# Fitting a nanobody to a mixed polar and nonpolar surface

A surface that mixes oily and polar side chains poses two problems at once. Covering its nonpolar groups is favorable, but any polar group buried along with them loses its water and needs a new partner. The site on this target, a Bacillales protein annotated as group-specific protein, was such a surface, built largely from β-strands.

Target sequence, possibly a single domain: MKNNIALQLPVYTNTHDAFPIPIGDKYDYWLPLAEGFLSKANAIEVHCWNEEKEISEELVTLHKEAFQVEKEENLTIFKGSKTTAITEYLLNDFASENGRFKWFTVNFLMDEETLFHSGHWATELFMPNLSDEEIEFIKSVIPEGTNLHIY

Starting nanobody (VHH): QVQLQESGGGLVQAGGSLRLSCAASGNIFSSNIMGWYRQAPGKEREFVASIYREGITNYADSVKGRFTISRDNAKNTVYLQMNSLKPEDTAVYYCAVGPYLGPGSLEFVLYWGQGTQVTVSS

Folding the sequences together gives this model.
């Protein structure tokens, strides 16, 4: 039986940018989902657009020793082991002052295998190899109108 | 349901070039990532390249510098420009869509194309 979830939150964008914002302007699903999967992980990967300088500089400034930093043409990629400090940061400090989610991509890994993928500033999520209990949990925390594919 | 239709495969001499295309129809559930995998006879299917809707690319080490992935979001079409082709590039090339495409990610692919044969002769 296949046990993966790919999901897409109901979102809107403002007229002049393509930043997807969850309907209701809230990320209430983030903490319960992220906490659940991060507890199983030993490594973390965060991707930030280079144009979002405040966000990438925050990761460098606050967590410099925790991450290997890979700069690409349009993205900066932060890879590192899970620590208590990074865990608290990702679970509690995910929104910037304007209320938008901070990170373009967040991956939680166990031994280089993806356990949890958040893309497009937490509006497109992927969780592989789930038990039935985990699938029911995910369904209980995601907002109404979420496009959900179990496969 | 999403259908992926590849084109552009064929026979080419070593050192030559081919351009593969893959058009997606239907409601792409994971609109974020499109990509290509390949499978040579007797080998496991392997990741080749992927591209996010925003244009971010990822490549297998064996093709970096020789292959270029691109996409046309208005047409939901992904392209693979393959230059400096080698006999070891001979394979069936599969278009793929999923929430996560990369090395070791076969089981996470949501939709596969039917494949197009690329044959590179010496």
């Amino acid at each position: 039986m296949k046990n993966n979830i790919a999901l897409q939150l109901p979102v809107y964008t403002n007229t002049h940018d393509a930043f997807p914002i969850p309907i209701g302007d809230k990320y209430d699903y983030w903490l319960p989902l992220a906490e659940g999967f991060l507890s199983k992980a030993n490594a973390i990967e965060v991707h930030c657009w280079n144009e979002e300088k405040e966000i990438s500089e925050e990761l460098v400034t606050l967590h410099k020793e925790a991450f290997q930093v890979e700069k690409e043409e349009n993205l900066t990629i932060f890879k590192g082991s899970k620590t208590t400090a990074i865990t608290e940061y990702l679970l509690n400090d995910f929104a910037s002052e304007n209320g938008r989610f901070k990170w373009f991509t967040v991956n939680f890994l166990m031994d280089e295998e993806t356990l949890f993928h958040s893309g497009h500033w937490a509006t497109e999520l992927f969780m592989p190899n789930l038990s039935d209990e985990e699938i029911e949990f995910i369904k209980s925390v995601i907002p109404e109108g979420t496009n959900l594919h179990i496969y | 349901q999403v259908q992926l239709q590849e084109s552009g495969g064929g026979l080419v001499q070593a050192g030559g070039s081919l351009r593969l295309s893959c058009a997606a129809s239907g409601n792409i559930f994971s609109s974020n990532i499109m990509g290509w995998y390949r499978q040579a006879p007797g080998k496991e299917r392997e990741f080749v390249a992927s591209i996010y809707r925003e244009g971010i690319t990822n490549y297998a080490d064996s093709v970096k510098g020789r292959f270029t992935i691109s996409r046309d979001n208005a047409k939901n079409t992904v392209y693979l420009q393959m230059n400096s082709l080698k006999p070891e590039d001979t394979a069936v090339y599969y278009c793929a869509v999923g929430p996560y495409l990369g090395p070791g990610s076969l089981e996470f692919v949501l939709y596969w194309g039917q494949g197009t044969q690329v044959t590179v002769s010496s």

Every structure here was computed, and every change in binding was a model's estimate of interface quality, not a measurement. Numbering runs sequentially along each chain and follows no antibody scheme. Substitutions were always in the binder, and each variant was built on and compared with the best design so far, called the reference.

## The CDR3 loop

The starting design, the first reference, could not be placed reliably on the target, so the residue replaced in L110S had no known partners. This variant was predicted to bind more weakly. It too lacked a credible pose, leaving no contacts to explain the result.

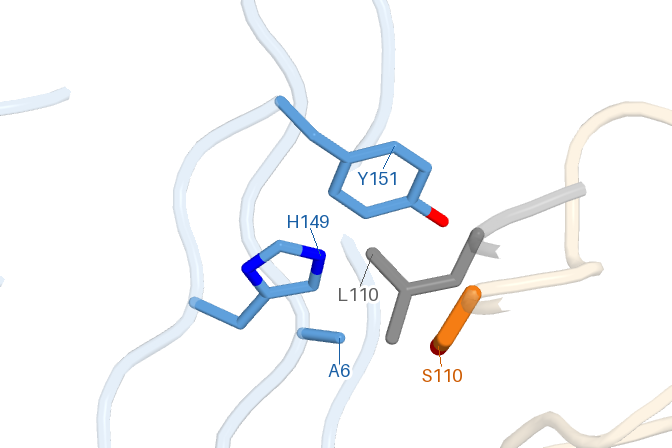
L110S near target A6, H149 and Y151, with the old side chain gray, the new one orange and target residues blue. Throughout, dashed lines are the polar contacts of just the one model drawn; the discussion ignores those that don't recur across predictions.

G104R put a long cationic side chain on a glycine that likewise had no assignable contacts. It was predicted to improve binding and became the reference. A pose emerged, but it placed binder R104 near target K79. Neighboring positive charges should repel, so this contact did not explain the gain.

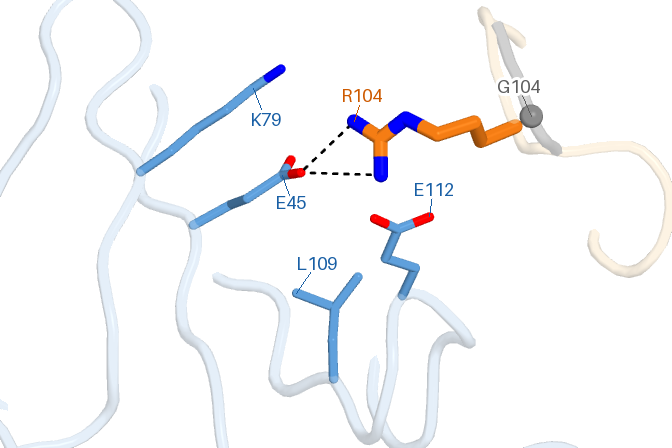
G104R with target E45, K79, L109 and E112.

Y100I replaced a tyrosine that lay against target H47 and H117. The substitution was predicted to stabilize the complex and was carried forward. The isoleucine met target H117 and F126, while binder F108 moved from target T114 to P128 and formed a backbone hydrogen bond with target Y151. Binder R104 also left target K79. The smaller, nonpolar side chain may have let the whole loop settle differently.

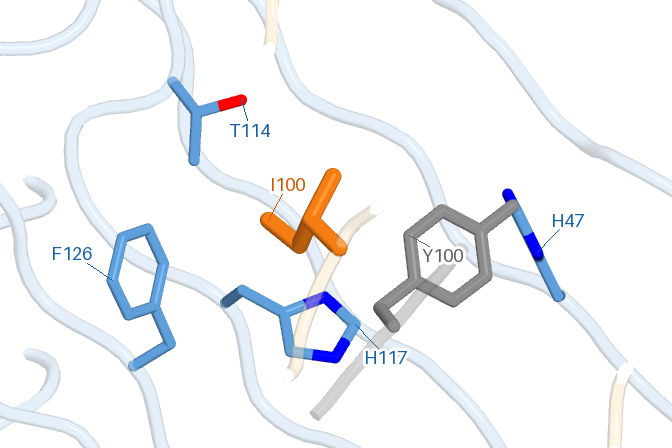
Y100I with target H47, T114, H117 and F126.

E107G removed a glutamate whose backbone hydrogen-bonded to target N4. Predicted to bind more tightly, this variant became the reference. The glycine only grazed target N4 and Y151, and in CDR1, binder N32 took over from S31 in contacting target H120 and E124. The glutamate side chain had no evident partner, so shedding its charge or freeing the backbone may have helped.

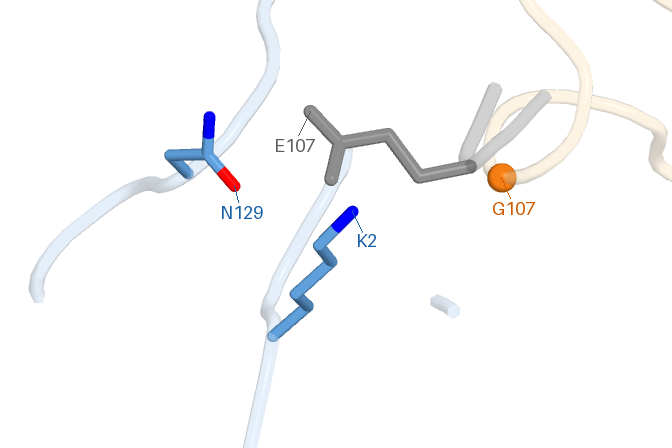
E107G with target K2 and N129.

## CDR1 and the CDR3 flank

F29P altered a CDR1 phenylalanine that rested on target L7, Q8, N147 and H149. It was predicted to destabilize the complex severely. Proline scarcely reached target Q8 and H149, and binder N32 lost its hold on target H120 and E124. A small ring that restricts the backbone probably could not cover the same patch.

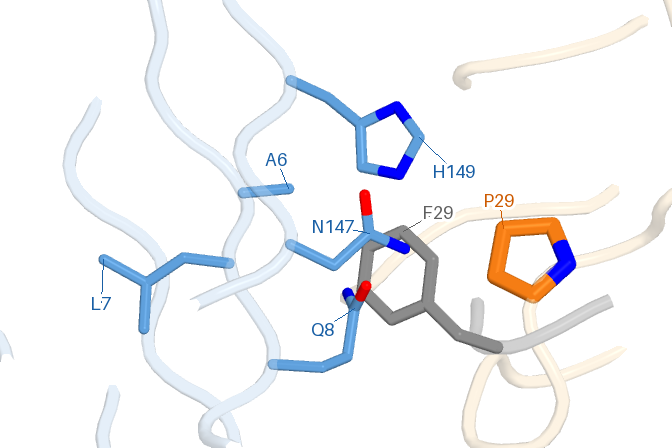
F29P with target A6, L7, Q8, N147 and H149.

R104Y exchanged the arginine, by now in a salt bridge with target E112, for a neutral aromatic residue. Binding was predicted to be greatly impaired, and no reliable pose remained. The loss suggested that positive charge mattered beside this acidic stretch of the target.

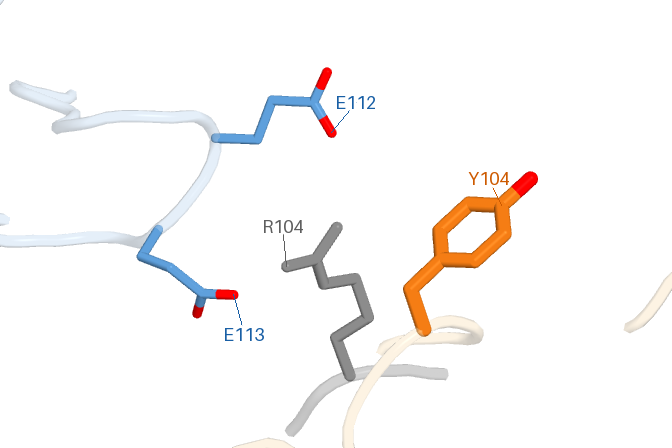
R104Y with target E112 and E113.

V109A shortened a valine that only brushed target Y151. The model predicted weaker binding. Alanine kept that glancing contact, but packing was lost between binder N32 and target E124 and between binder I56 and target F104. The valine may have supported the binder's loop conformation, an indirect role.

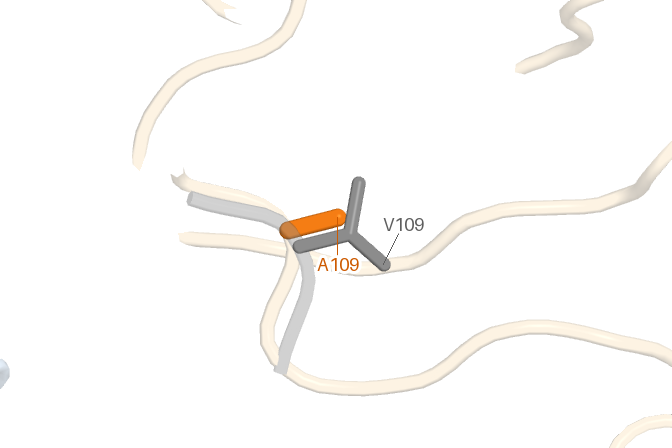
V109A, with no target residue close enough to be drawn.

## Across the three binding loops

N32F/Y52R/S105N changed a residue in each CDR. Binder N32 had packed against target H120 and E124 and hydrogen-bonded to the latter, binder Y52 had leaned on target F104, and binder S105 had no lasting partner. Together the substitutions were predicted to stabilize the complex, and all were kept in the new reference.

Binder F32 now lay on target A6, binder R52 hydrogen-bonded to target H47, and binder N105 just reached target E113. Binder F29 extended to target A6 and E124, although binder I56 left target W49 and L75. Better coverage around target A6 was a plausible benefit, but no single substitution could be credited.

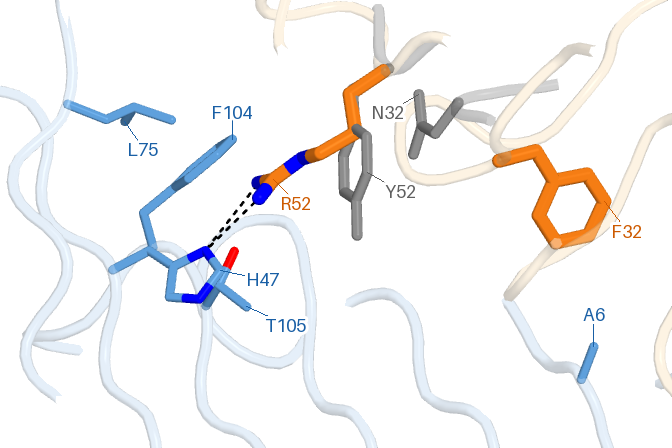
N32F and Y52R with target A6, H47, L75, F104 and T105.

L110G removed a leucine side chain that, in this reference, sat against target H149 and Y151. The variant was predicted to bind far more weakly and had no dependable pose. Leucine probably supplied a nonpolar surface for those rings, which would also fit the earlier result with serine.

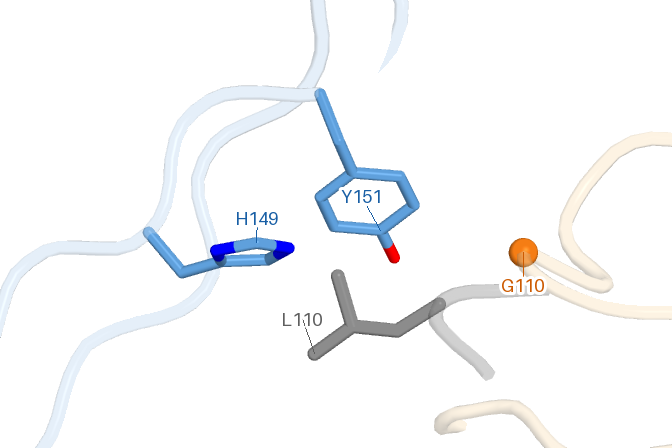
L110G with target H149 and Y151.

S31H enlarged a serine that nestled against target E124 and hydrogen-bonded to it through both backbone and side chain. A large destabilization was predicted. Histidine still touched target E124, but the hydrogen bonds were gone, and binder F29 and S30 lost contacts too. The bulkier ring apparently could not reproduce the close geometry of a hydroxyl beside a carboxylate.

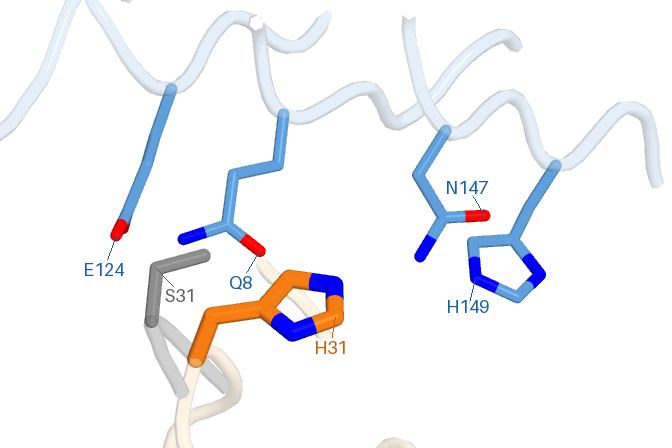
S31H with target Q8, E124, N147 and H149.

F29H/E54L/F108V again involved every CDR. Binder F29 had covered target A6, L7, Q8, E124, N147 and H149, and binder E54 had lain along target W49, L75 and F104. Binder F108 had packed against target N4, F126 and P128, with its backbone bonded to target Y151. The combination was predicted to impair binding sharply, and the model found no convincing pose. Losing both phenyl rings was a likely cause, though the individual effects could not be separated.

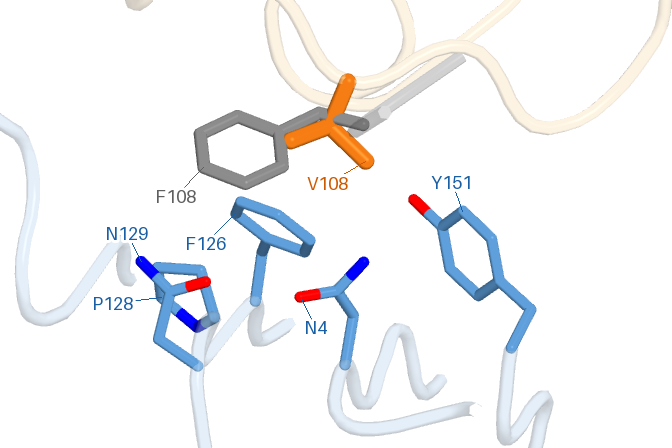
F108V with target N4, F126, P128, N129 and Y151.

## The phenylalanines of CDR1 and CDR3

F29L put an aliphatic side chain in place of the ring spanning that patch from target A6 to H149. Much weaker binding was predicted. Leucine retained only target Q8. Taken with the proline result, this suggested that hydrophobicity alone was insufficient and that the breadth of a flat ring mattered.

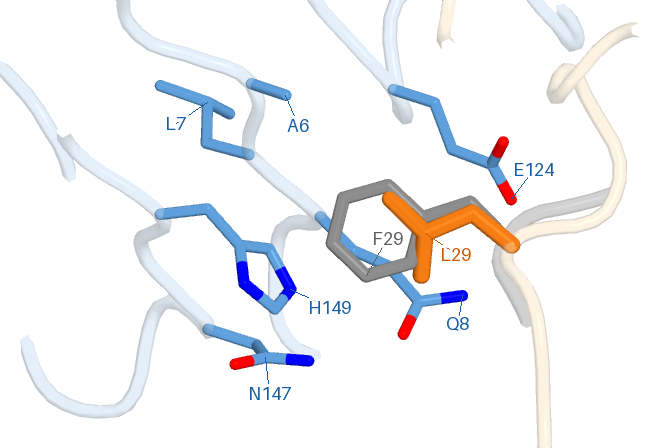
F29L with target A6, L7, Q8, E124, N147 and H149.

F32V substituted a short, branched residue for the phenylalanine resting on target A6. It was predicted to destabilize the complex substantially. Valine made no persistent target contact, and its neighbors shifted, with binder F29 leaving target N147 and reaching F126. Valine was probably too short to fill the space over the alanine's methyl group.

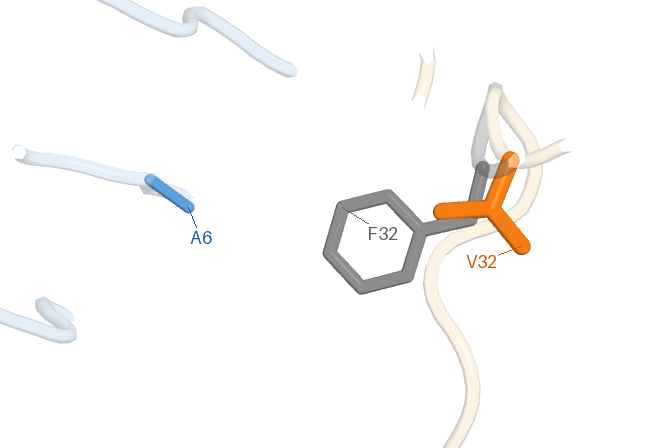
F32V with target A6.

F108Y added a hydroxyl to the ring lying against target N4, F126 and P128. Predicted binding was essentially unchanged, and the reference was retained. Tyrosine preserved the packing and the backbone bond to target Y151, and added a hydrogen bond to target N129. That bond may merely have replaced one with water, yielding no net gain.

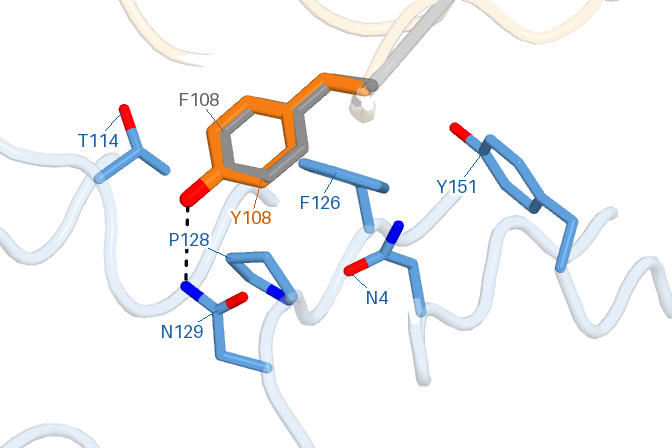
F108Y with target N4, T114, F126, P128, N129 and Y151.

In F32I/R104K/Y111V, the outgoing phenylalanine had touched target A6, the arginine had by now paired with target E113, and the tyrosine had skimmed target H149. The variant was predicted to bind much more weakly. Neither binder I32 nor V111 held a steady contact, while binder K104 formed a salt bridge with target E112. The lost packing on target A6 echoed F32V and could account for the decline, but the other substitutions may have contributed.

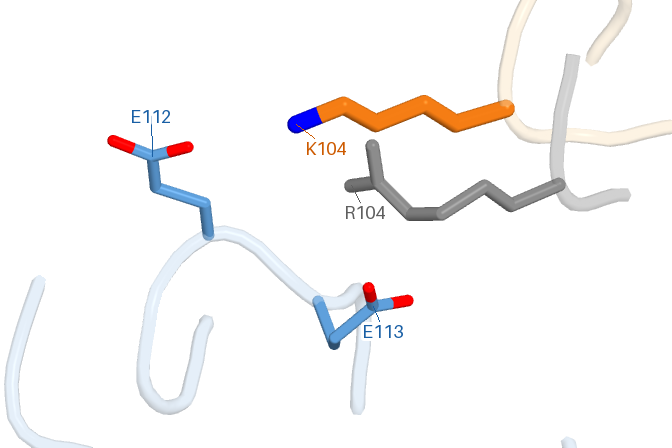
R104K with target E112 and E113.

F32Y placed a hydroxyl on the ring that covered target A6. This was predicted to impair binding severely, and the binder could no longer be positioned with confidence. Unlike at binder position 108, the hydroxyl may have lacked room or a polar partner, though without a pose this remained a conjecture.

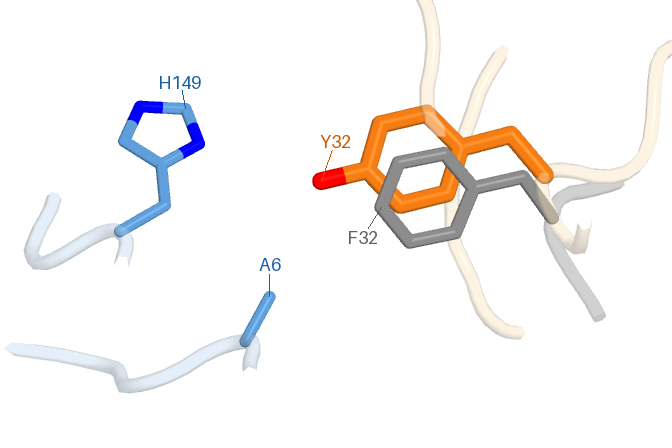
F32Y with target A6 and H149.

## The assembled interface

The best design was N32F/Y52R/Y100I/G104R/S105N/E107G. It had a confidently modelled interface and was predicted to bind far more tightly than the starting nanobody.

Final sequence: QVQLQESGGGLVQAGGSLRLSCAASGNIFSSFIMGWYRQAPGKEREFVASIRREGITNYADSVKGRFTISRDNAKNTVYLQMNSLKPEDTAVYYCAVGPILGPRNLGFVLYWGQGTQVTVSS

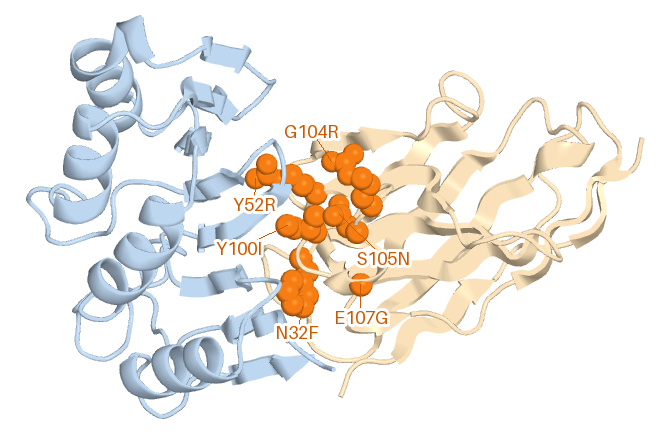
The whole final complex, with the target pale blue, the binder pale orange and side chains that differ from the start shown as orange spheres.

In CDR1, the predictions favored phenylalanine at binder position 29, spread over target A6 to Q8, N147 and H149, and another at 32, on target A6. Between them they favored a small hydrogen-bonding serine at 31, facing target E124. In CDR2, binder R52 met target H47 and binder E54 lay along target W49, L75 and F104, although neither position was varied alone.

In CDR3, they favored isoleucine at binder position 100 against target F126, arginine at 104 near target E112 and E113, and glycine at 107 beside target N4. Phenylalanine and tyrosine served about equally at 108, over target F126 and P128. Valine was preferred at 109, as was leucine at 110 against target H149 and Y151.

The predictions argued against smaller aliphatic replacements for the CDR1 rings, tyrosine at binder position 32, a bulky histidine at 31, loss of the positive charge at 104, and trimming of 109 or 110. Overall, they favored closely fitted nonpolar side chains, accompanied by a hydroxyl and a cation where the target presented its carboxylates.